Client: Which surface of the target does this minibinder cover? The target is a 3-hydroxyacyl-[acyl-carrier-protein] dehydratase from Bacillales.

Target sequence: MLVKEGKKKSLTFNEILEILPQRYPMLLIDRVIEINDKEAHVVKNVSGNDPFFLGHFPQQKIFPGVLITEAMAQASIVLLANSNENAQEELDELPLLYRTNIKFLDVVTPGDQLLIKIELQKKVKNSAIVEGKVYVKERLVSSGILSFTKKVFEG

Starting binder: SREEEMKKAMREHLRELARASNKEYNGVKAFLRAEGAPEENVESVEEGQQRMRRILRGAYRQLQ

The two are predicted to dock like this:
């Protein structure tokens, strides 16, 4: 017996489109290479043709830190949606990102491939906390904590 | 409806992203001014900020 199928799964870009409401140019993540109930490994390819480099910056093109955070949030939502699929209830209600504490440790430039590793830290009825780490090859470029809630519009 | 609730949540998220984006660009402009960088560098960052605002407004409008 060489391989035990079904232990971990991957998602194509088309499958991500079924989960995330973001579209071009704000759908940042490209594919999920590994996902289960507790963690996700997600890829973002940074292209010089991405629309985020005009004016950022003329002498050195650097991928905006706020978009690294957004890519981590998108990967986190995919993890949380995958985790909720087994529970059946409130699966179509997207979590809202309400807090981040993110460090930016190195620059990201055109041509880099981001490996985004999201790990579920805590999940309760109305909130979740994940840890995110972003690598370019073996280099850690960003890390931190993202907090999500489902209590969106209490009036 | 669930679709309207999802659109409302995403619009709120885009507003938060726009605030975070503006904070990042404003911080870079302030840093450049404190370092005595040429005003052309500050103007280039501001141009980038306005382009990011247009991108985020476009995403917002796609949700109505």
């Amino acid at each position: 017996m060489l391989v035990k199928e079904g232990k971990k799964k991957s998602l194509t870009f088309n499958e991500i489109l079924e989960i995330l409401p973001q579209r071009y140019p704000m759908l940042l993540i490209d594919r999920v290479i590994e996902i289960n109930d507790k963690e996700a490994h997600v890829v973002k390819n940074v292209s010089g043709n991405d629309p985020f480099f005009l004016g950022h910056f003329p002498q050195q093109k650097i991928f905006p830190g706020v978009l690294i955070t957004e890519a981590m949030a998108q990967a986190s939502i995919v993890l949380l949606a995958n985790s909720n699929e087994n529970a059946q209830e409130e699966l179509d209600e997207l979590p809202l990102l309400y807090r981040t504490n993110i460090k930016f440790l190195d620059v990201v430039t055109p041509g880099d491939q981001l490996l985004i590793k999201i790990e579920l830290q805590k999940k309760v009825k109305n909130s979740a906390i994940v840890e995110g780490k972003v690598y370019v090859k073996e280099r850690l470029v960003s890390s931190g904590i993202l907090s999500f809630t489902k209590k969106v519009f209490e009036g | 409806s669930r679709e309207e609730e999802m659109k409302k949540a995403m619009r709120e998220h885009l507003r938060e992203l726009a605030r975070a984006s503006n904070k990042e660009y404003n911080g870079v402009k302030a840093f450049l001014r404190a370092e005595g960088a040429p005003e052309e560098n500050v103007e280039s960052v501001e141009e980038g900020q306005q382009r990011m605002r247009r991108i985020l407004r476009g995403a917002y409008r796609q949700l109505q």

Consultant: Its two helices cover a loop-rich surface, with a hydrophobic patch around target M26, F52, V66 and L67, and acidic groups at E70 and D92. All structures and mutation effects here are computed, not measured. Each mutant is compared with the parent sequence, the best design so far.

Client: Would S21W with S44V hurt how this binder sticks to the target?

Consultant: Yes, it's predicted to hurt. Binder S21 only grazes target V66, whereas tryptophan lies against M26, F52, V66 and L67. However, binder L17 loses target E70, and position 44 loosens its contact with target P58. Either mutation could be responsible.

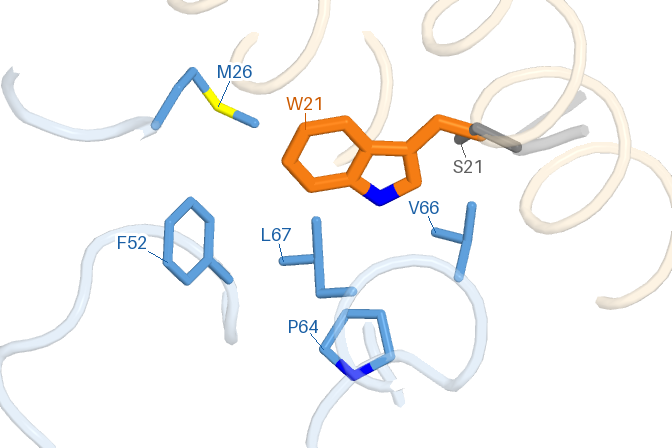
S21W beside target M26, F52, V66 and L67, with the old side chain gray, the new one orange and target residues blue. These views use one predicted model apiece and draw its polar contacts as dashes; some don't hold up in repeat predictions, and the text doesn't count them.

Client: How would you characterise the impact of S21A with S44A on the bound state?

Consultant: It is predicted to be stabilised, and this becomes the parent sequence. Like the serines, binder A21 brushes target V66 and A44 rests on target P58. Binder E47 gains target L54, while binder H13 stops packing against target E70. Alanine favors helices and suits nonpolar neighbours, which may explain the gain.

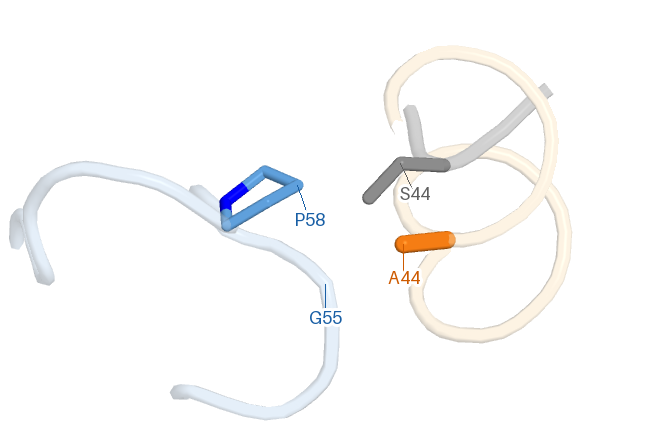
S44A beside target G55 and P58.

Client: Could you tell me whether A21Y tends to improve or spoil binding?

Consultant: It is expected to spoil it badly. The mutant has no reliable modelled placement, so its contacts are unknown. The ring may not fit where alanine just reaches target V66.

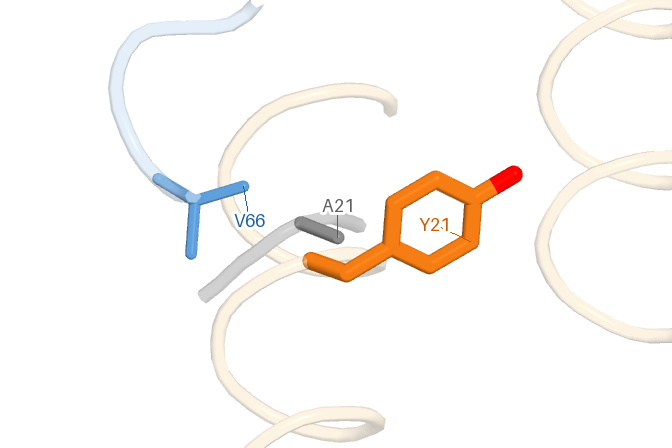
A21Y beside target V66.

Client: Are L17P and G48Y likely to make the binder stickier?

Consultant: No, it is predicted to be far less sticky, with no dependable bound arrangement. In the parent sequence, binder L17 meets target E70, and binder G48 skims target L54 and G55. Proline could disrupt the first helix, and tyrosine could crowd the target loop.

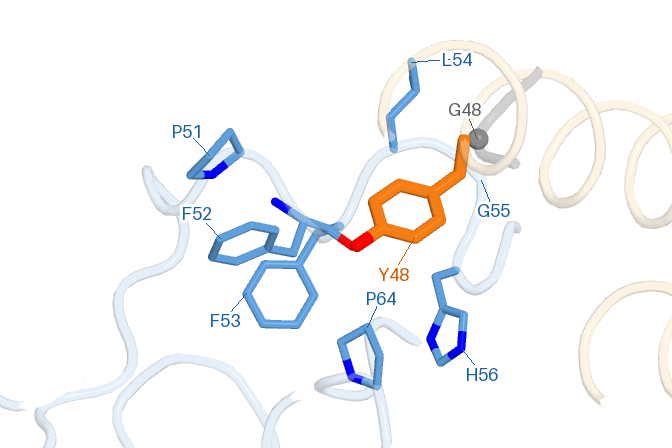
G48Y laid onto the parent sequence's pose, near target F52, L54, G55 and H56.

Client: Is the mutant with A21L and N41T predicted to bind more strongly?

Consultant: No, its modelled binding is much weaker. Binder position 41 keeps target P58, and leucine now presses against target P64, V66 and L67. But binder E24 loses its hydrogen bonds to the backbone of target G65 and V66, suggesting that bulk at 21 displaces a polar anchor.

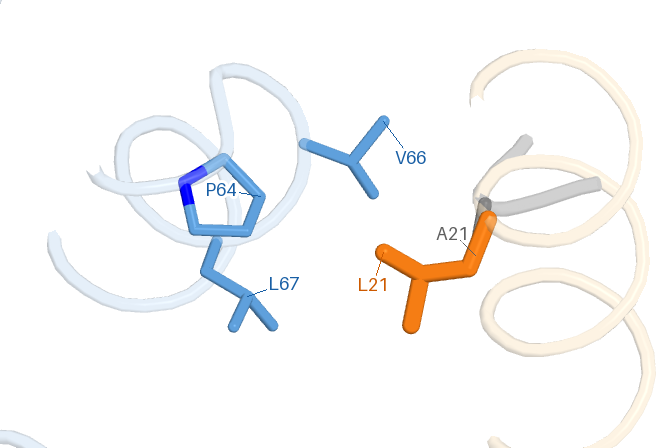
A21L beside target P64, V66 and L67.

Client: Would L17R hurt how the binder sticks?

Consultant: Yes, it's predicted to hurt severely. Binder L17 sits against target E70, so a salt bridge might seem possible, yet no trustworthy complex emerges. Perhaps the nearby hydrophobic patch accommodates a long, charged side chain poorly.

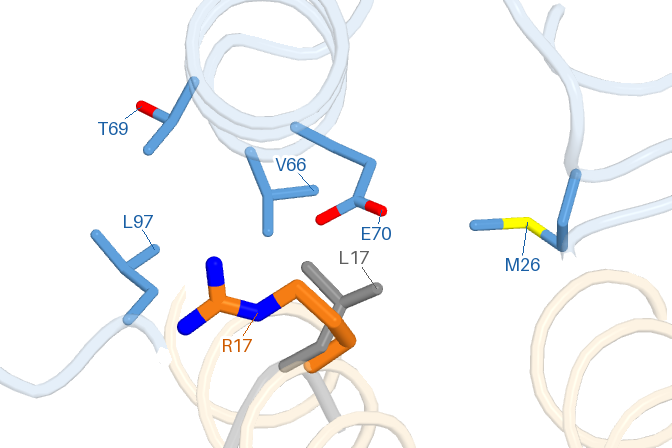
L17R beside target M26, V66, E70 and L97.

Client: What is the impact of A44V on the bound state?

Consultant: It is essentially unaltered in the prediction, so alanine stays. Valine trades packing against target P58 for a light touch on G55, and binder H13 regains packing against target E70. This tolerance points to tryptophan as the likelier problem in the first mutant.

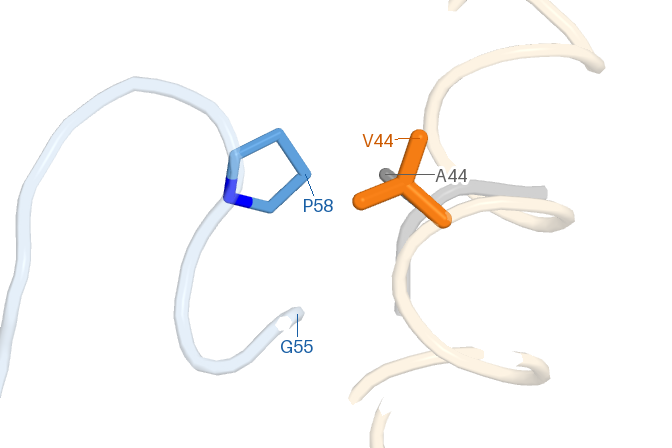
A44V beside target G55 and P58.

Client: Does M6N tend to improve or spoil binding?

Consultant: It is predicted to improve it, and joins the parent sequence. Methionine simply leans on target D92, whereas asparagine hydrogen-bonds to the backbone of D92 and L94 and contacts E93 and L94. Binder R2 also gains target E93. A short amide seems well suited to this loop's available backbone groups.

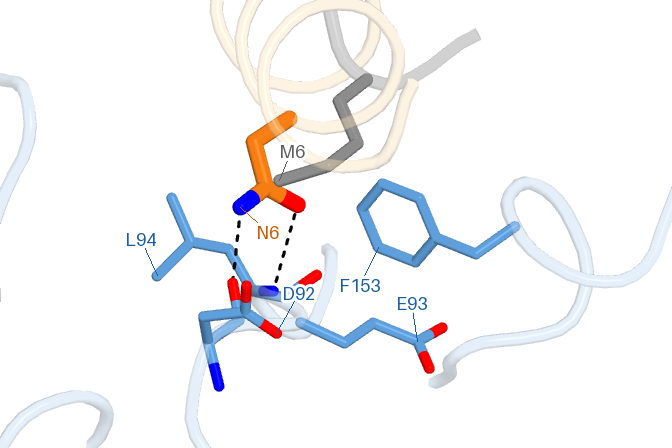
M6N beside target D92, E93 and L94.

Client: Is L17I with A21L likely to make the binder stickier?

Consultant: No, the prediction is far less sticky. Binder I17 keeps target E70 and adds M26, while binder L21 meets target P64 and V66. Binder E24 again loses its bonds to the target backbone at G65 and V66. Both A21L mutants share that loss, which implicates the leucine without isolating it.

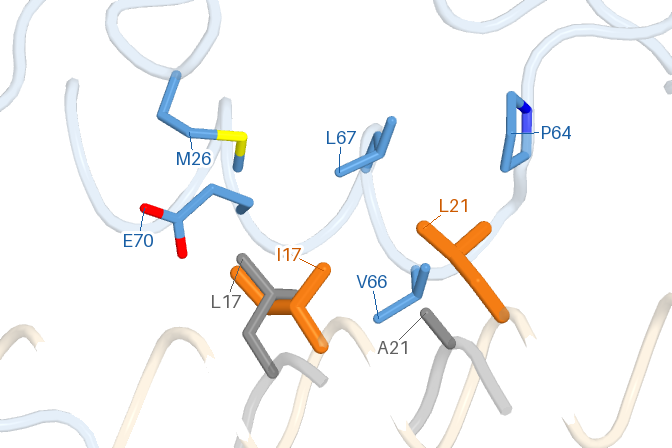
L17I and A21L beside target M26, P64, V66 and E70.

Client: Is the mutant with N6M and R51E predicted to bind more strongly?

Consultant: No, it is predicted to bind more weakly. Methionine touches target L94 but gives up asparagine's backbone hydrogen bonds. Binder position 51 keeps target L54 despite the charge reversal. Undoing M6N plausibly explains the decline, though R51E may contribute.

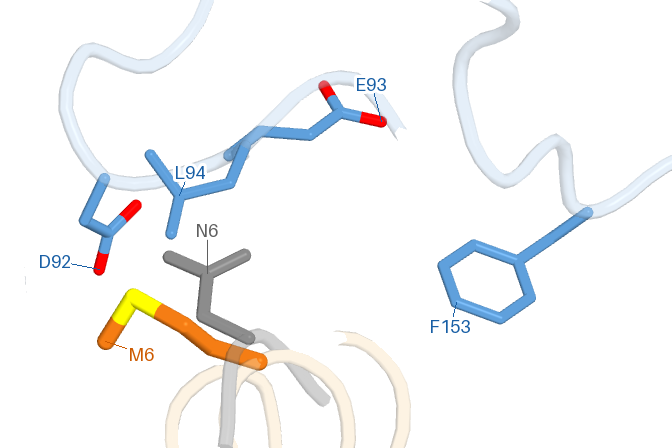
N6M beside target D92, E93 and L94.

Client: Would L17M with R51Y hurt binding?

Consultant: Yes, it's predicted to hurt a great deal. Binder M17 retains target E70 and adds M26, and binder Y51 retains target L54 and adds P51. These contacts don't explain the drop.

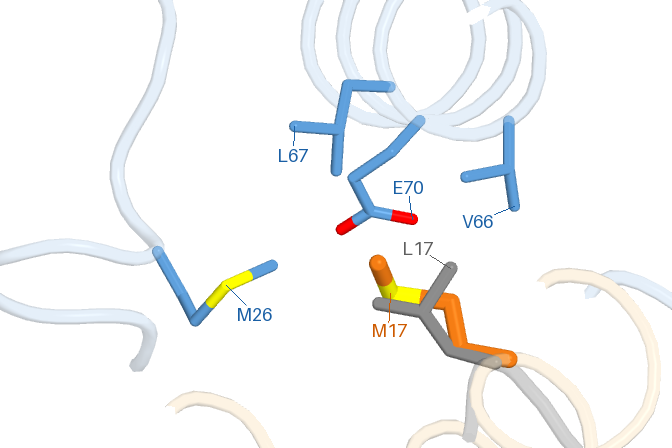
L17M beside target M26, V66, L67 and E70.

Client: How would you characterise the bound state with V28A and N41W?

Consultant: It is computed to be stabilised, and both mutations enter the parent sequence. Binder A28 still contacts target F57, which binder V45 now meets too. Tryptophan spans target P58 and Q59, where asparagine meets only P58. The smaller residue may let the helices settle, or the broad ring may cover the loop better.

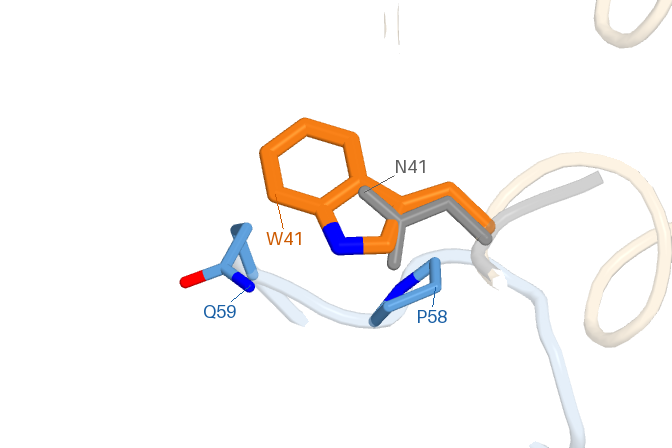
N41W beside target P58 and Q59.

Client: Could you say whether R2Q with Q62N improves or spoils binding?

Consultant: It seems to do neither in the prediction, so the parent sequence stays. Binder Q2 keeps target D92 and adds E93, while position 62 loses only a glancing contact with target R23 and Y24. Neither original side chain appears essential.

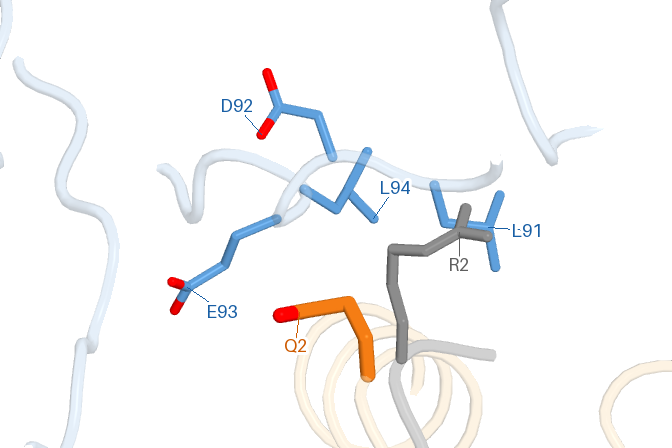
R2Q beside target D92, E93 and L94.

Client: Are A9W and H13Y likely to make the binder stickier?

Consultant: No, it is expected to be much less sticky. Tryptophan engages target L96, which alanine hardly reaches. Tyrosine keeps histidine's hydrogen bond to target E70 but loses L97, and binder N6 loses its bond and packing with target L94. The added bulk may shift this end of the helix.

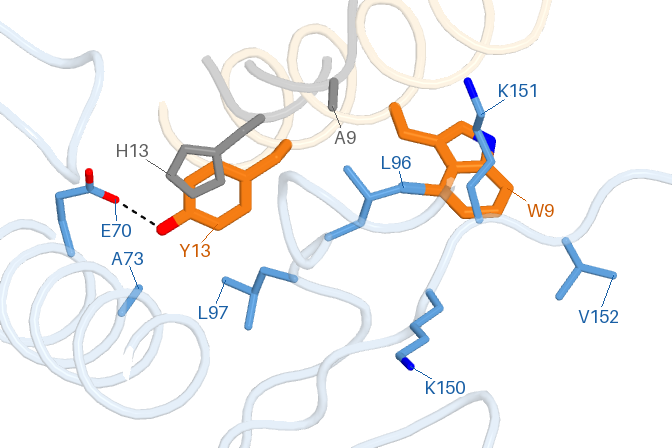
A9W and H13Y beside target E70, L96 and L97.

Client: Is the W41D mutant predicted to bind more strongly?

Consultant: No, predicted binding is comparable, and tryptophan stays. Aspartate keeps target P58 and drops Q59. The ring therefore seems dispensable, hinting that V28A matters in the earlier pair, although no mutant tests it alone.

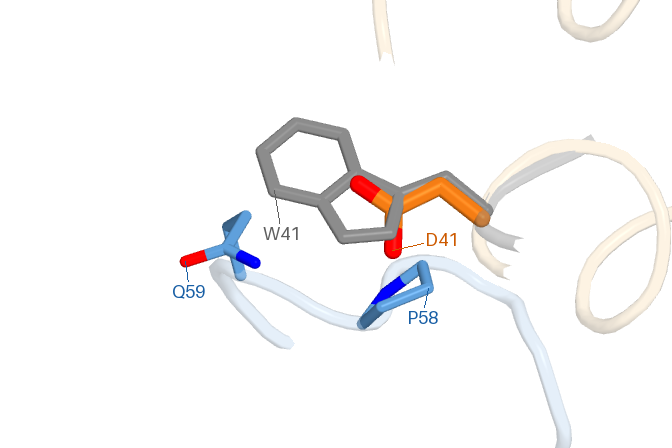
W41D beside target P58 and Q59.

Client: Would A9L with Y25F hurt how the binder sticks?

Consultant: Yes, it's predicted to hurt greatly. Leucine makes fuller contact with target L96, but binder H13 loses target L97. Phenylalanine lies against target H56 as tyrosine does. Both mutants that enlarge binder position 9 lose the L97 contact, suggesting crowding, though the missing hydroxyl at 25 could also matter.

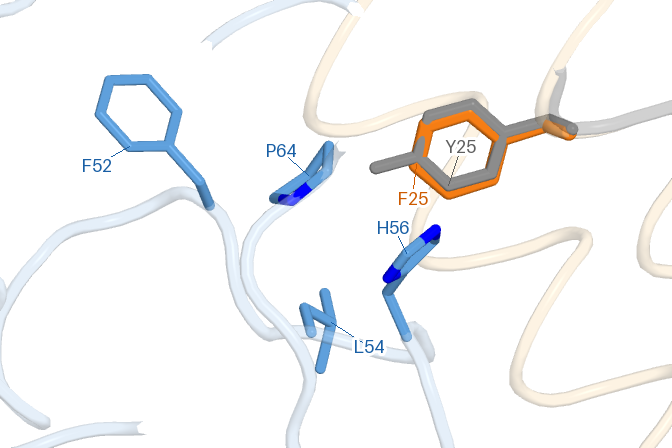
Y25F beside target F52, L54, H56 and P64.

Client: Which design comes out best overall?

Consultant: The one carrying M6N, S21A, V28A, N41W and S44A. Its interface is confidently modelled, and it is predicted to bind far better than the starting binder.

Final binder: SREEENKKAMREHLRELARAANKEYNGAKAFLRAEGAPEEWVEAVEEGQQRMRRILRGAYRQLQ

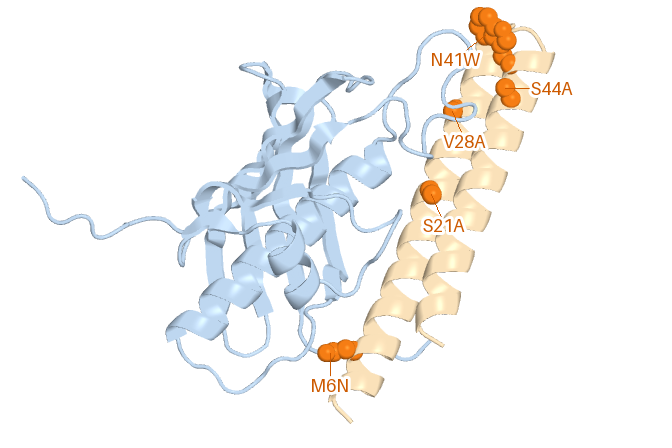
The whole final complex, with the target pale blue, the binder pale orange and side chains that differ from the start as orange spheres.

Client: What does this target want from a binder?

Consultant: The predictions favor polar anchors along the first helix: an amide at binder position 6 for the backbone of target L94, histidine at 13 for target E70, and glutamate at 24 for target H56 and the backbone of G65 and V66. Only the first is tested alone. On the second helix, binder M52, I55 and L56 cover the hydrophobic patch around target M26, F52 and L67, though no mutant probes them.

They also favor alanine at binder positions 9, 21 and 28, and leucine at 17, while positions 2, 41, 44 and 62 tolerate some variation. They argue against enlarging 9 or 21 or replacing L17, with the caution that much of this evidence comes from paired mutations. Above all, they disfavor extra packing that comes at the cost of hydrogen bonds to the target's backbone.